# Mutating a minibinder against an archaeal PBP-family phospholipid-binding protein

The binder covers a patch of this archaeal phospholipid-binding protein built around a short, lysine-rich helix and the loop after it. Exposed backbone offers hydrogen bonds, while nearby prolines and a tryptophan offer nonpolar surface.

Target: MKLSSPAFDDGDPIPEKHGYDFDNVSPPLAVEDVPDDAVSLALVVDDPDAKKPAGKVWNHWTVWNVDPATGEIAEGTTPTGATEGRNSYGNSGYGGPKPPDREHTYRFHLYALDTELALDRGSTTAELQEAMAEHVLAEAELRGTFEPR

Starting binder, 93 residues: LEYLYEYFSEEMIDFIKEKFYEYAEENPEAFEDYDVDEAFEYFAEFAKDLYEEDDEEDIVSKEEQLENFKENPDGFADYMYGTIESFVKKLNR

The predicted pose of the binder on its target:
Amino acid sequence: MKLSSPAFDDGDPIPEKHGYDFDNVSPPLAVEDVPDDAVSLALVVDDPDAKKPAGKVWNHWTVWNVDPATGEIAEGTTPTGATEGRNSYGNSGYGGPKPPDREHTYRFHLYALDTELALDRGSTTAELQEAMAEHVLAEAELRGTFEPR
Amino acid sequence: LEYLYEYFSEEMIDFIKEKFYEYAEENPEAFEDYDVDEAFEYFAEFAKDLYEEDDEEDIVSKEEQLENFKENPDGFADYMYGTIESFVKKLNR
Repeated sequence: MKLSSPAFDDGDPIPEKHGYDFDNVSPPLAVEDVPDDAVSLALVVDDPDAKKPAGKVWNHWTVWNVDPATGEIAEGTTPTGATEGRNSYGNSGYGGPKPPDREHTYRFHLYALDTELALDRGSTTAELQEAMAEHVLAEAELRGTFEPR
Repeated sequence: LEYLYEYFSEEMIDFIKEKFYEYAEENPEAFEDYDVDEAFEYFAEFAKDLYEEDDEEDIVSKEEQLENFKENPDGFADYMYGTIESFVKKLNR
């Protein structure tokens, strides 16, 4: 399974339009080689570099029950039928990078699951991770950087 | 207020309160139906829930957080402003 973006290469800078203080829209994503037995996908975007300035890993986007046939997720969209969780800003959906101190590396984690999840809208990343723990068929990761602006 | 002491030192809580009141002064229209002191109590509970729901391994110790805060208070403020904006958006729904 592979996760990529047409907007940036793995390990490269995320365009500023996806930052919190800019357009604050999710980047476009491409999904390839999903296991044939996958029933749903889940996506988690977080920032472990926020531990120093914010006191914790900052969750930027949490999504589950994504159709496993999804090949592309368009910029600024939530996949049809999918559910979005609460990010660390306290909002449902995507909240973009806003590193206050230095360049942070953001992690886009994709999970292929053998089930759909019965999580309520606005559930947290921790609740998602608990719900999917025994259901993960495959994982993929994409990394992007963002500098203080 | 007591909700925040589990995750933040008293100095950090005073700072969070200062930033919330600055935001309210700069955005009075968002608070015209609310007592700002009462709104802060609801915000404190909102912020506590965001930290309470994370795994222990994803949260730094309260002592380390205070040390990091003292090094860069404005960096912490930037995250708190984002959380305050989310809270105020929910008030006006």

All structures and outcomes here are predictions from a structural model, unverified by experiment. Each step mutates the parent, meaning the best design so far. Residues belong to the binder unless marked as the target's.

## Step 1: L50V+D54E+D58A+Q65K

L50 in helix 3 rests on target R86 and G90, and Q65 in helix 4 on target G55. In the connecting loop, D54 has no steady partner and D58 pairs backbones with target V57.

Introducing these mutations is predicted to leave binding about the same, so the parent stays. V50 shifts to target S88, and E54 approaches the like-charged target E130. A58 and K65 keep the old contacts, which may explain the tolerance.

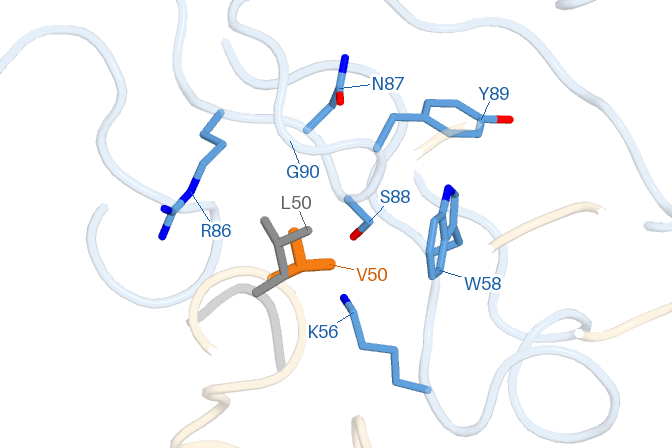
L50V near target R86, S88 and G90, with the old side chain gray, the new one orange and target residues blue. Dashes in these pictures mark polar contacts in a single prediction; some don't hold up in repeat predictions, and the text doesn't count them.

## Step 2: D58I+D78W+S86Q

D58 lies against target V57. In helix 5, D78 touches target K98 and P100, and S86 hydrogen-bonds to the backbone of target Y89.

The modelled interface is about equal to that of the parent, which is kept. I58 preserves the backbone pairing, W78 bonds to the backbone of target K98, and Q86 switches its bond to target Y20. Gains and losses may cancel.

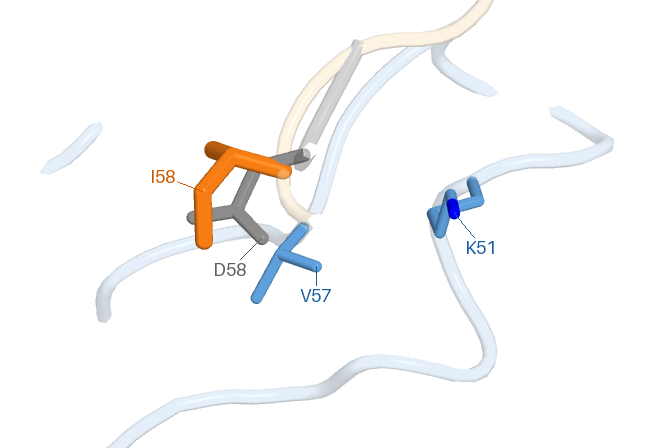
D58I beside target K51 and V57.

## Step 3: D54E+I59R+D78T

In the loop, D54 is unengaged and I59 only grazes target K51, G55 and K56. D78 sits on target K98 and P100.

The combination is expected to improve binding greatly and becomes the parent. E54 forms a salt bridge with target K56 and a hydrogen bond with target N59. R59 also leans on that lysine, while T78 keeps the old contacts. Glutamate's longer reach plausibly helps, but D54E made neither bond in step 1, so its companions probably matter.

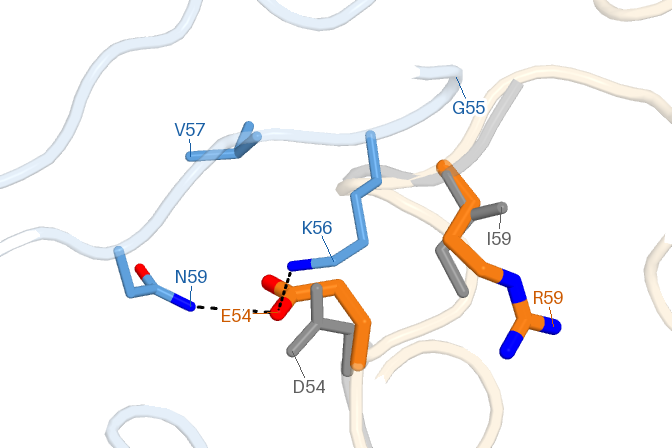
D54E+I59R with target K56, V57 and N59.

## Step 4: E53D+E54R+D58P+Y79I

E53 in helix 3 pairs with target R86, E54 with target K56, and the D58 backbone with target V57. Y79 in helix 5 nestles among target A50, P53, A54, W58 and P100.

Introducing this set is predicted to lower binding sharply, and it is dropped. D53 keeps its salt bridge, but R54 loses the glutamate's bonds, P58 lacks an amide hydrogen for backbone pairing, and I79 no longer reaches target A50. Any of these losses could contribute.

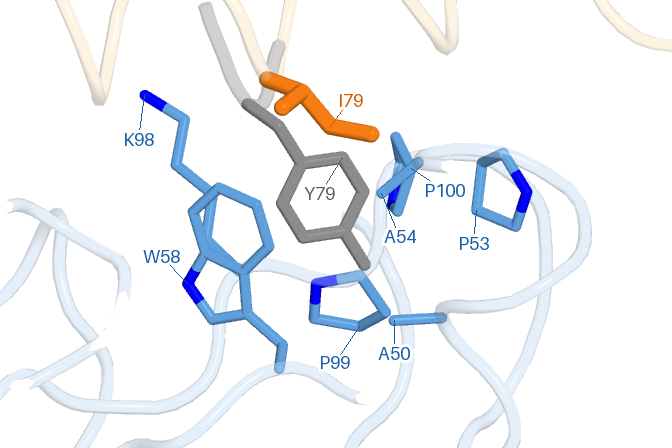
Y79I among target A50, P53, A54, W58 and P100.

## Step 5: F76D+K90L

In helix 5, F76 touches target A54 and K90 hydrogen-bonds to the backbone of target G90.

The computed interface is far worse than that of the parent, which stays. D76 makes a backbone bond with target P53, L90 disengages, and Y51, E54 and R59 each lose a contact. Putting a charge in place of a ring at a nonpolar spot may unsettle the surrounding interface.

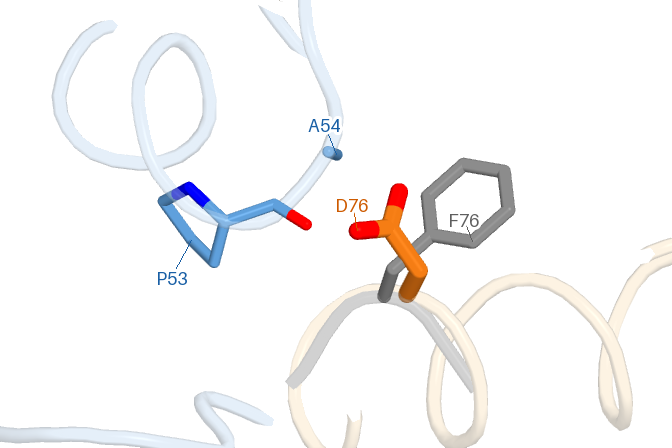
F76D beside target P53 and A54.

## Step 6: L50A+Y51S+T83Y

L50 touches target G90, while its neighbor Y51 lies along target K56 and bonds to the backbone of target A54. T83 in helix 5 skims target W58.

These mutations are expected to weaken binding greatly and are discarded. Y83 settles against target W58, but A50 hardly reaches the target and S51 loses both tyrosine contacts. Stripping bulk from helix 3 is a likely cause.

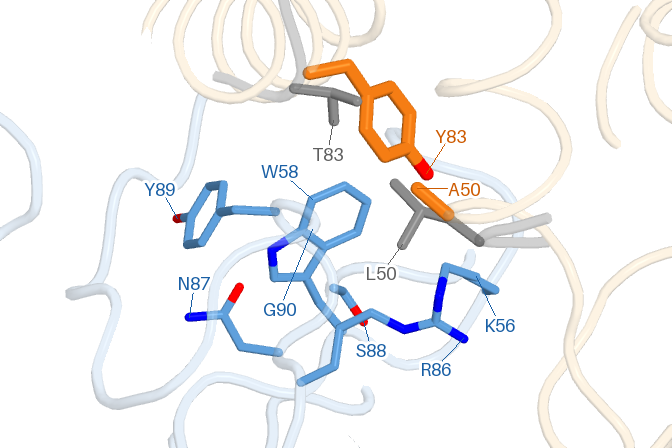
L50A+T83Y with target K56, W58, S88 and G90.

## Step 7: E53S+D58N+G75A

E53 engages target R86 and T124, and D58 pairs with target V57. G75 in helix 5 brushes target P53 and P100.

Introducing the three is predicted to leave binding essentially intact, and the parent is retained. S53 gives up the salt bridge, N58 keeps the pairing, and A75 meets target P100. The bridge seems dispensable, or its loss is offset.

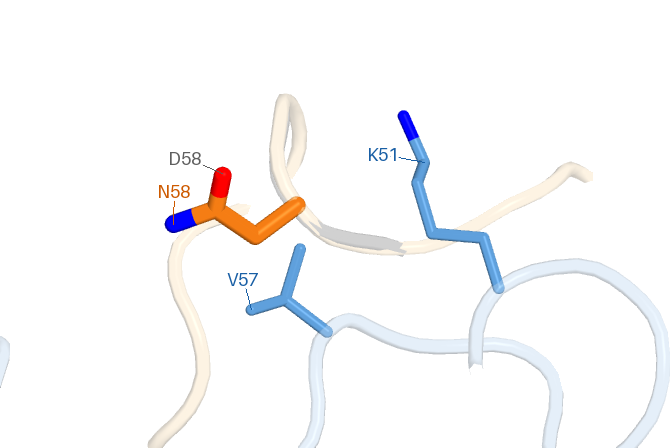
D58N near target K51 and V57.

## Step 8: G75R+G82L

Both helix 5 glycines make only glancing contact, G75 with target P53 and P100, and G82 with target Y20 and Y89.

The predicted interface is worse than the parent's, so the glycines stay. R75 forms a salt bridge with target D101 but comes close to the positive target K52. L82 presses on target Y20, Y89 and K98. L50 and R59 lose contacts, suggesting that the added bulk displaces the binder.

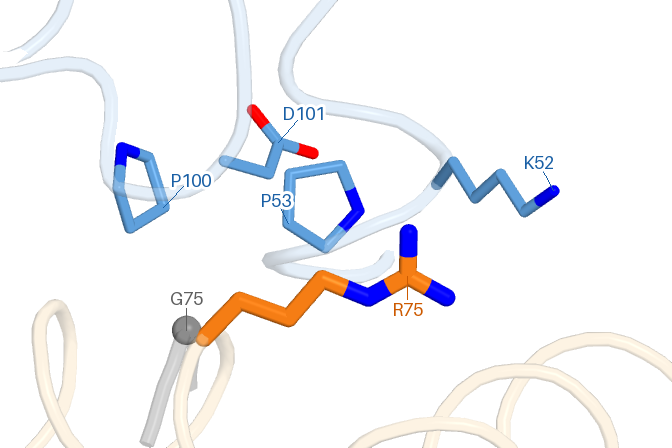
G75R among target K52, P53, P100 and D101.

## Step 9: Q65M+N68H

In helix 4, Q65 now only grazes target A54 and G55. N68 rests on target K52 and bonds to its backbone.

The pair is expected to weaken binding severely and is not kept. M65 touches target G55 and H68 reproduces the asparagine's interactions, so the contacts do not explain the drop.

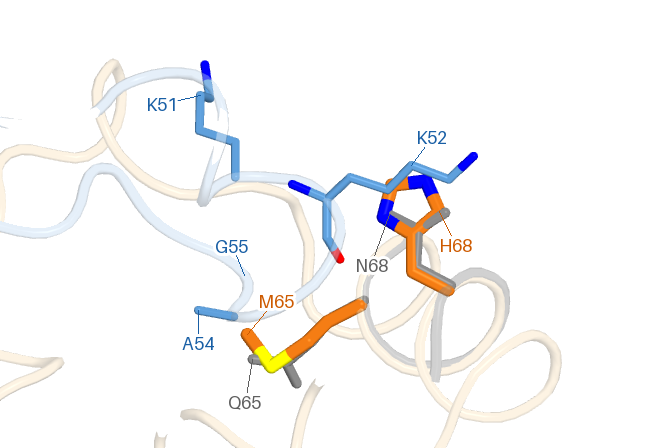
Q65M+N68H with target K52, A54 and G55.

## Step 10: E54T+Q65I

E54 bonds to target K56 and N59, while Q65 sits loosely by target G55.

Introducing both is predicted to leave binding much as it is, and the parent stands. T54 holds target K56 through a hydrogen bond, and I65 contacts target G55. A neutral polar partner for that lysine may suffice. Position 65 again accepts a change, which hints that N68H caused the drop in step 9.

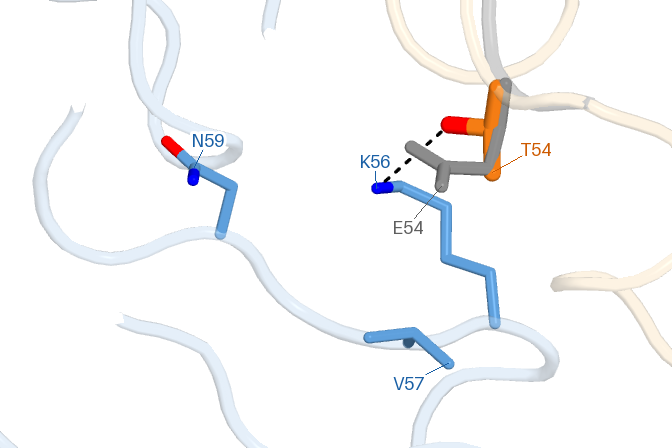
E54T with target K56, V57 and N59.

## Step 11: L50A+E53D+E71K

L50 touches target G90. E53 forms a salt bridge with target R86, as E71 in helix 4 does with target K52.

The modelled interface is worse than that of the parent, which remains. All three contacts fade, and E54 releases target K56 and N59. Losing charge pairs across this basic patch probably contributes.

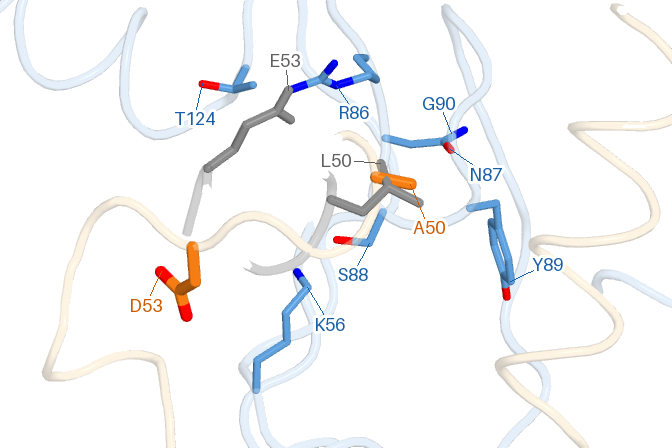
L50A+E53D near target K56, R86, G90 and T124.

## Step 12: D58N+S86G

D58 pairs backbones with target V57. S86 hydrogen-bonds to target N91 and the backbone of target Y89.

D58N+S86G is expected to improve binding and is carried forward. N58 keeps the pairing, G86 loses both serine bonds, and K90 comes near the like-charged target R86, so the contacts do not account for the gain. D58N brought no evident benefit in step 7, which points tentatively to the glycine.

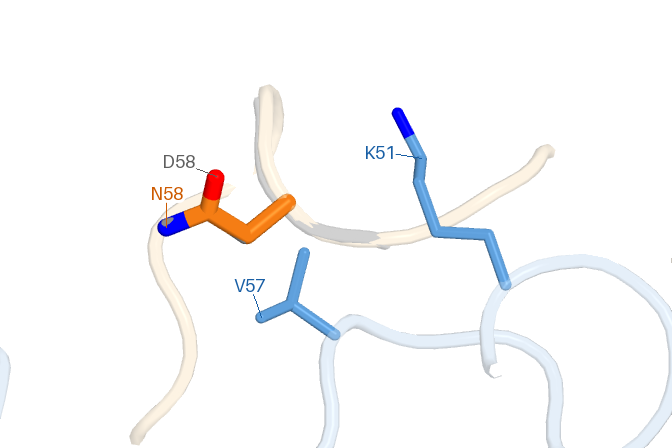
D58N alongside target K51 and V57.

## Step 13: A47L+G75A+T83V+K90Q

A47 in helix 3 has no steady target contact. G75 and T83 skim target P100 and W58 respectively, and K90 lies near target R86.

Introducing these mutations is predicted to raise binding, giving a new parent. A75 and V83 now fit against target P100 and W58, Q90 bonds to the backbone of target G90, and L47 stays off the interface. Small nonpolar additions and relief of charge repulsion may both help, though neither is isolated.

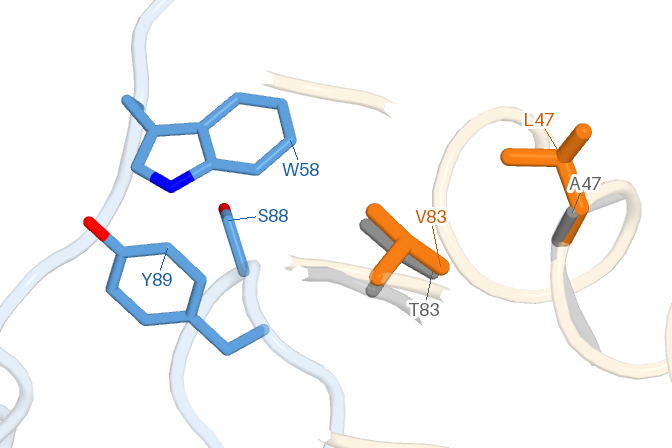
T83V+A47L with target W58, S88 and Y89.

## Step 14: N58L+A75M+G82V+E85V

N58 pairs with target V57. Along helix 5, A75 touches target P100, G82 brushes target Y20 and Y89, and E85 hydrogen-bonds to target Y20.

The computed interface is far worse than the parent's, and the set is dropped. L58 keeps the pairing and M75 and V82 add contacts, but V85 loses its bond and E53 leaves target R86. As in step 8, crowding at 75 and 82 is a plausible cost.

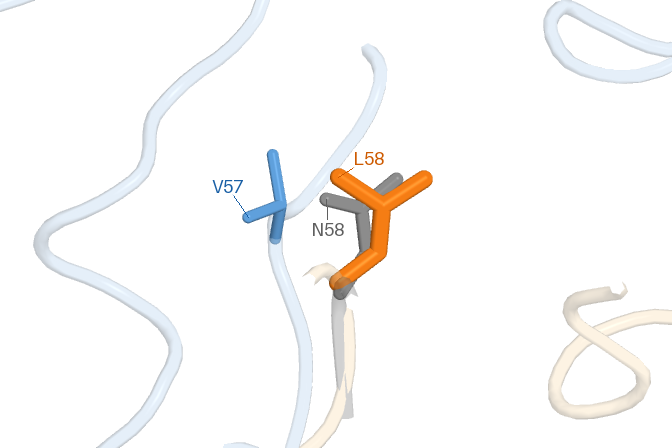
N58L beside target V57.

## Step 15: Y51V+A75E+Q90F

Y51 and Q90 bond to the backbones of target A54 and G90 respectively, and A75 rests on target P100.

The mutations are expected to weaken binding, so the parent holds. V51 and F90 lose those bonds, and E75 lies against the acidic target D101. Missing hydrogen bonds and charge repulsion could each be responsible.

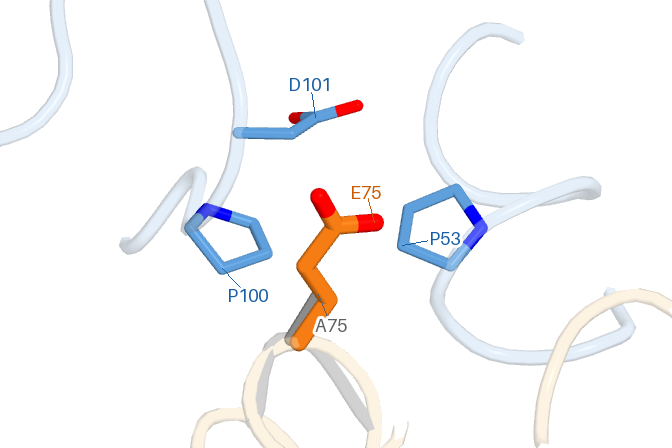
A75E near target P53, P100 and D101.

## Step 16: F46S+Y51D+A75L+G86Q

F46 in helix 3 covers target G90, Y51 engages target A54 and K56, and A75 meets target P100. The G86 backbone bonds to target N91.

Introducing this set is predicted to lower binding, and it is not kept. S46 disengages, D51 forms a salt bridge with target K56, L75 spreads onto target P53 and D101, and Q86 bonds to target Y20. These additions apparently cannot replace the aromatic rings and the bonds lost at E53, E54 and N68.

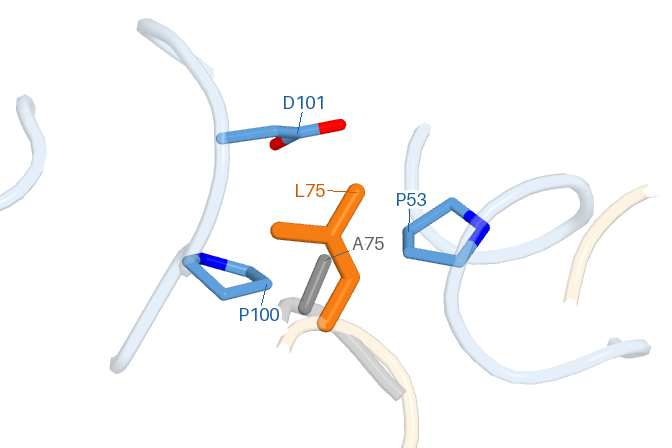
A75L among target P53, P100 and D101.

## The final design

The best design comes from step 13 and also carries the mutations of steps 3 and 12, giving A47L+D54E+D58N+I59R+G75A+D78T+T83V+S86G+K90Q. It is predicted to bind far better than the start, with a confidently modelled interface.

Final binder: LEYLYEYFSEEMIDFIKEKFYEYAEENPEAFEDYDVDEAFEYFAEFLKDLYEEEDEENRVSKEEQLENFKENPDAFATYMYGVIEGFVKQLNR

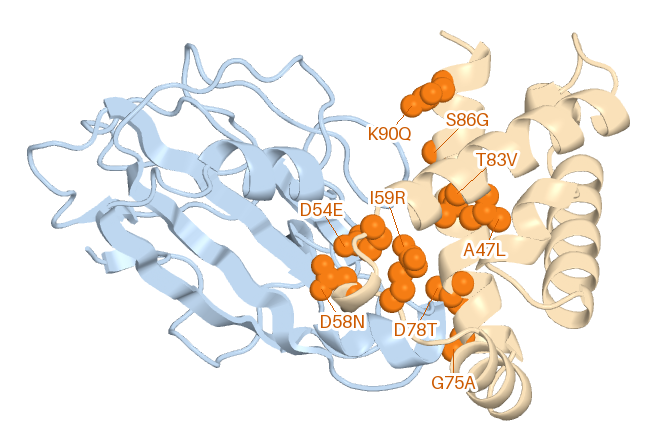
The final complex, with the target pale blue, the binder pale orange and side chains that differ from the start as orange spheres.

## What this target wants from a binder

The predictions favor acidic partners for the target's lysines: E71 for target K52, and E54, supported by R59, for target K56, although threonine at 54 appears tolerable. The loop pairs backbones with target V57 and G55 through positions 58 and 60. That pairing survives every replacement tried at 58 except proline.

They also favor keeping the aromatic F46, Y51, F76 and Y79, with Y79 among target P53, W58 and P100. Polar side chains supply hydrogen bonds from N68, E85 and Q90 to target K52, Y20 and G90 respectively. Elsewhere helix 5 does best with small residues: alanine at 75, valine at 83, and glycine at 82 and 86.

The predictions disfavor bulk at 75 and 82, replacing Y51, and positive charge at 54 or 71, even when the variant gains other contacts. Because every step combines mutations, each of these single-position preferences remains an inference.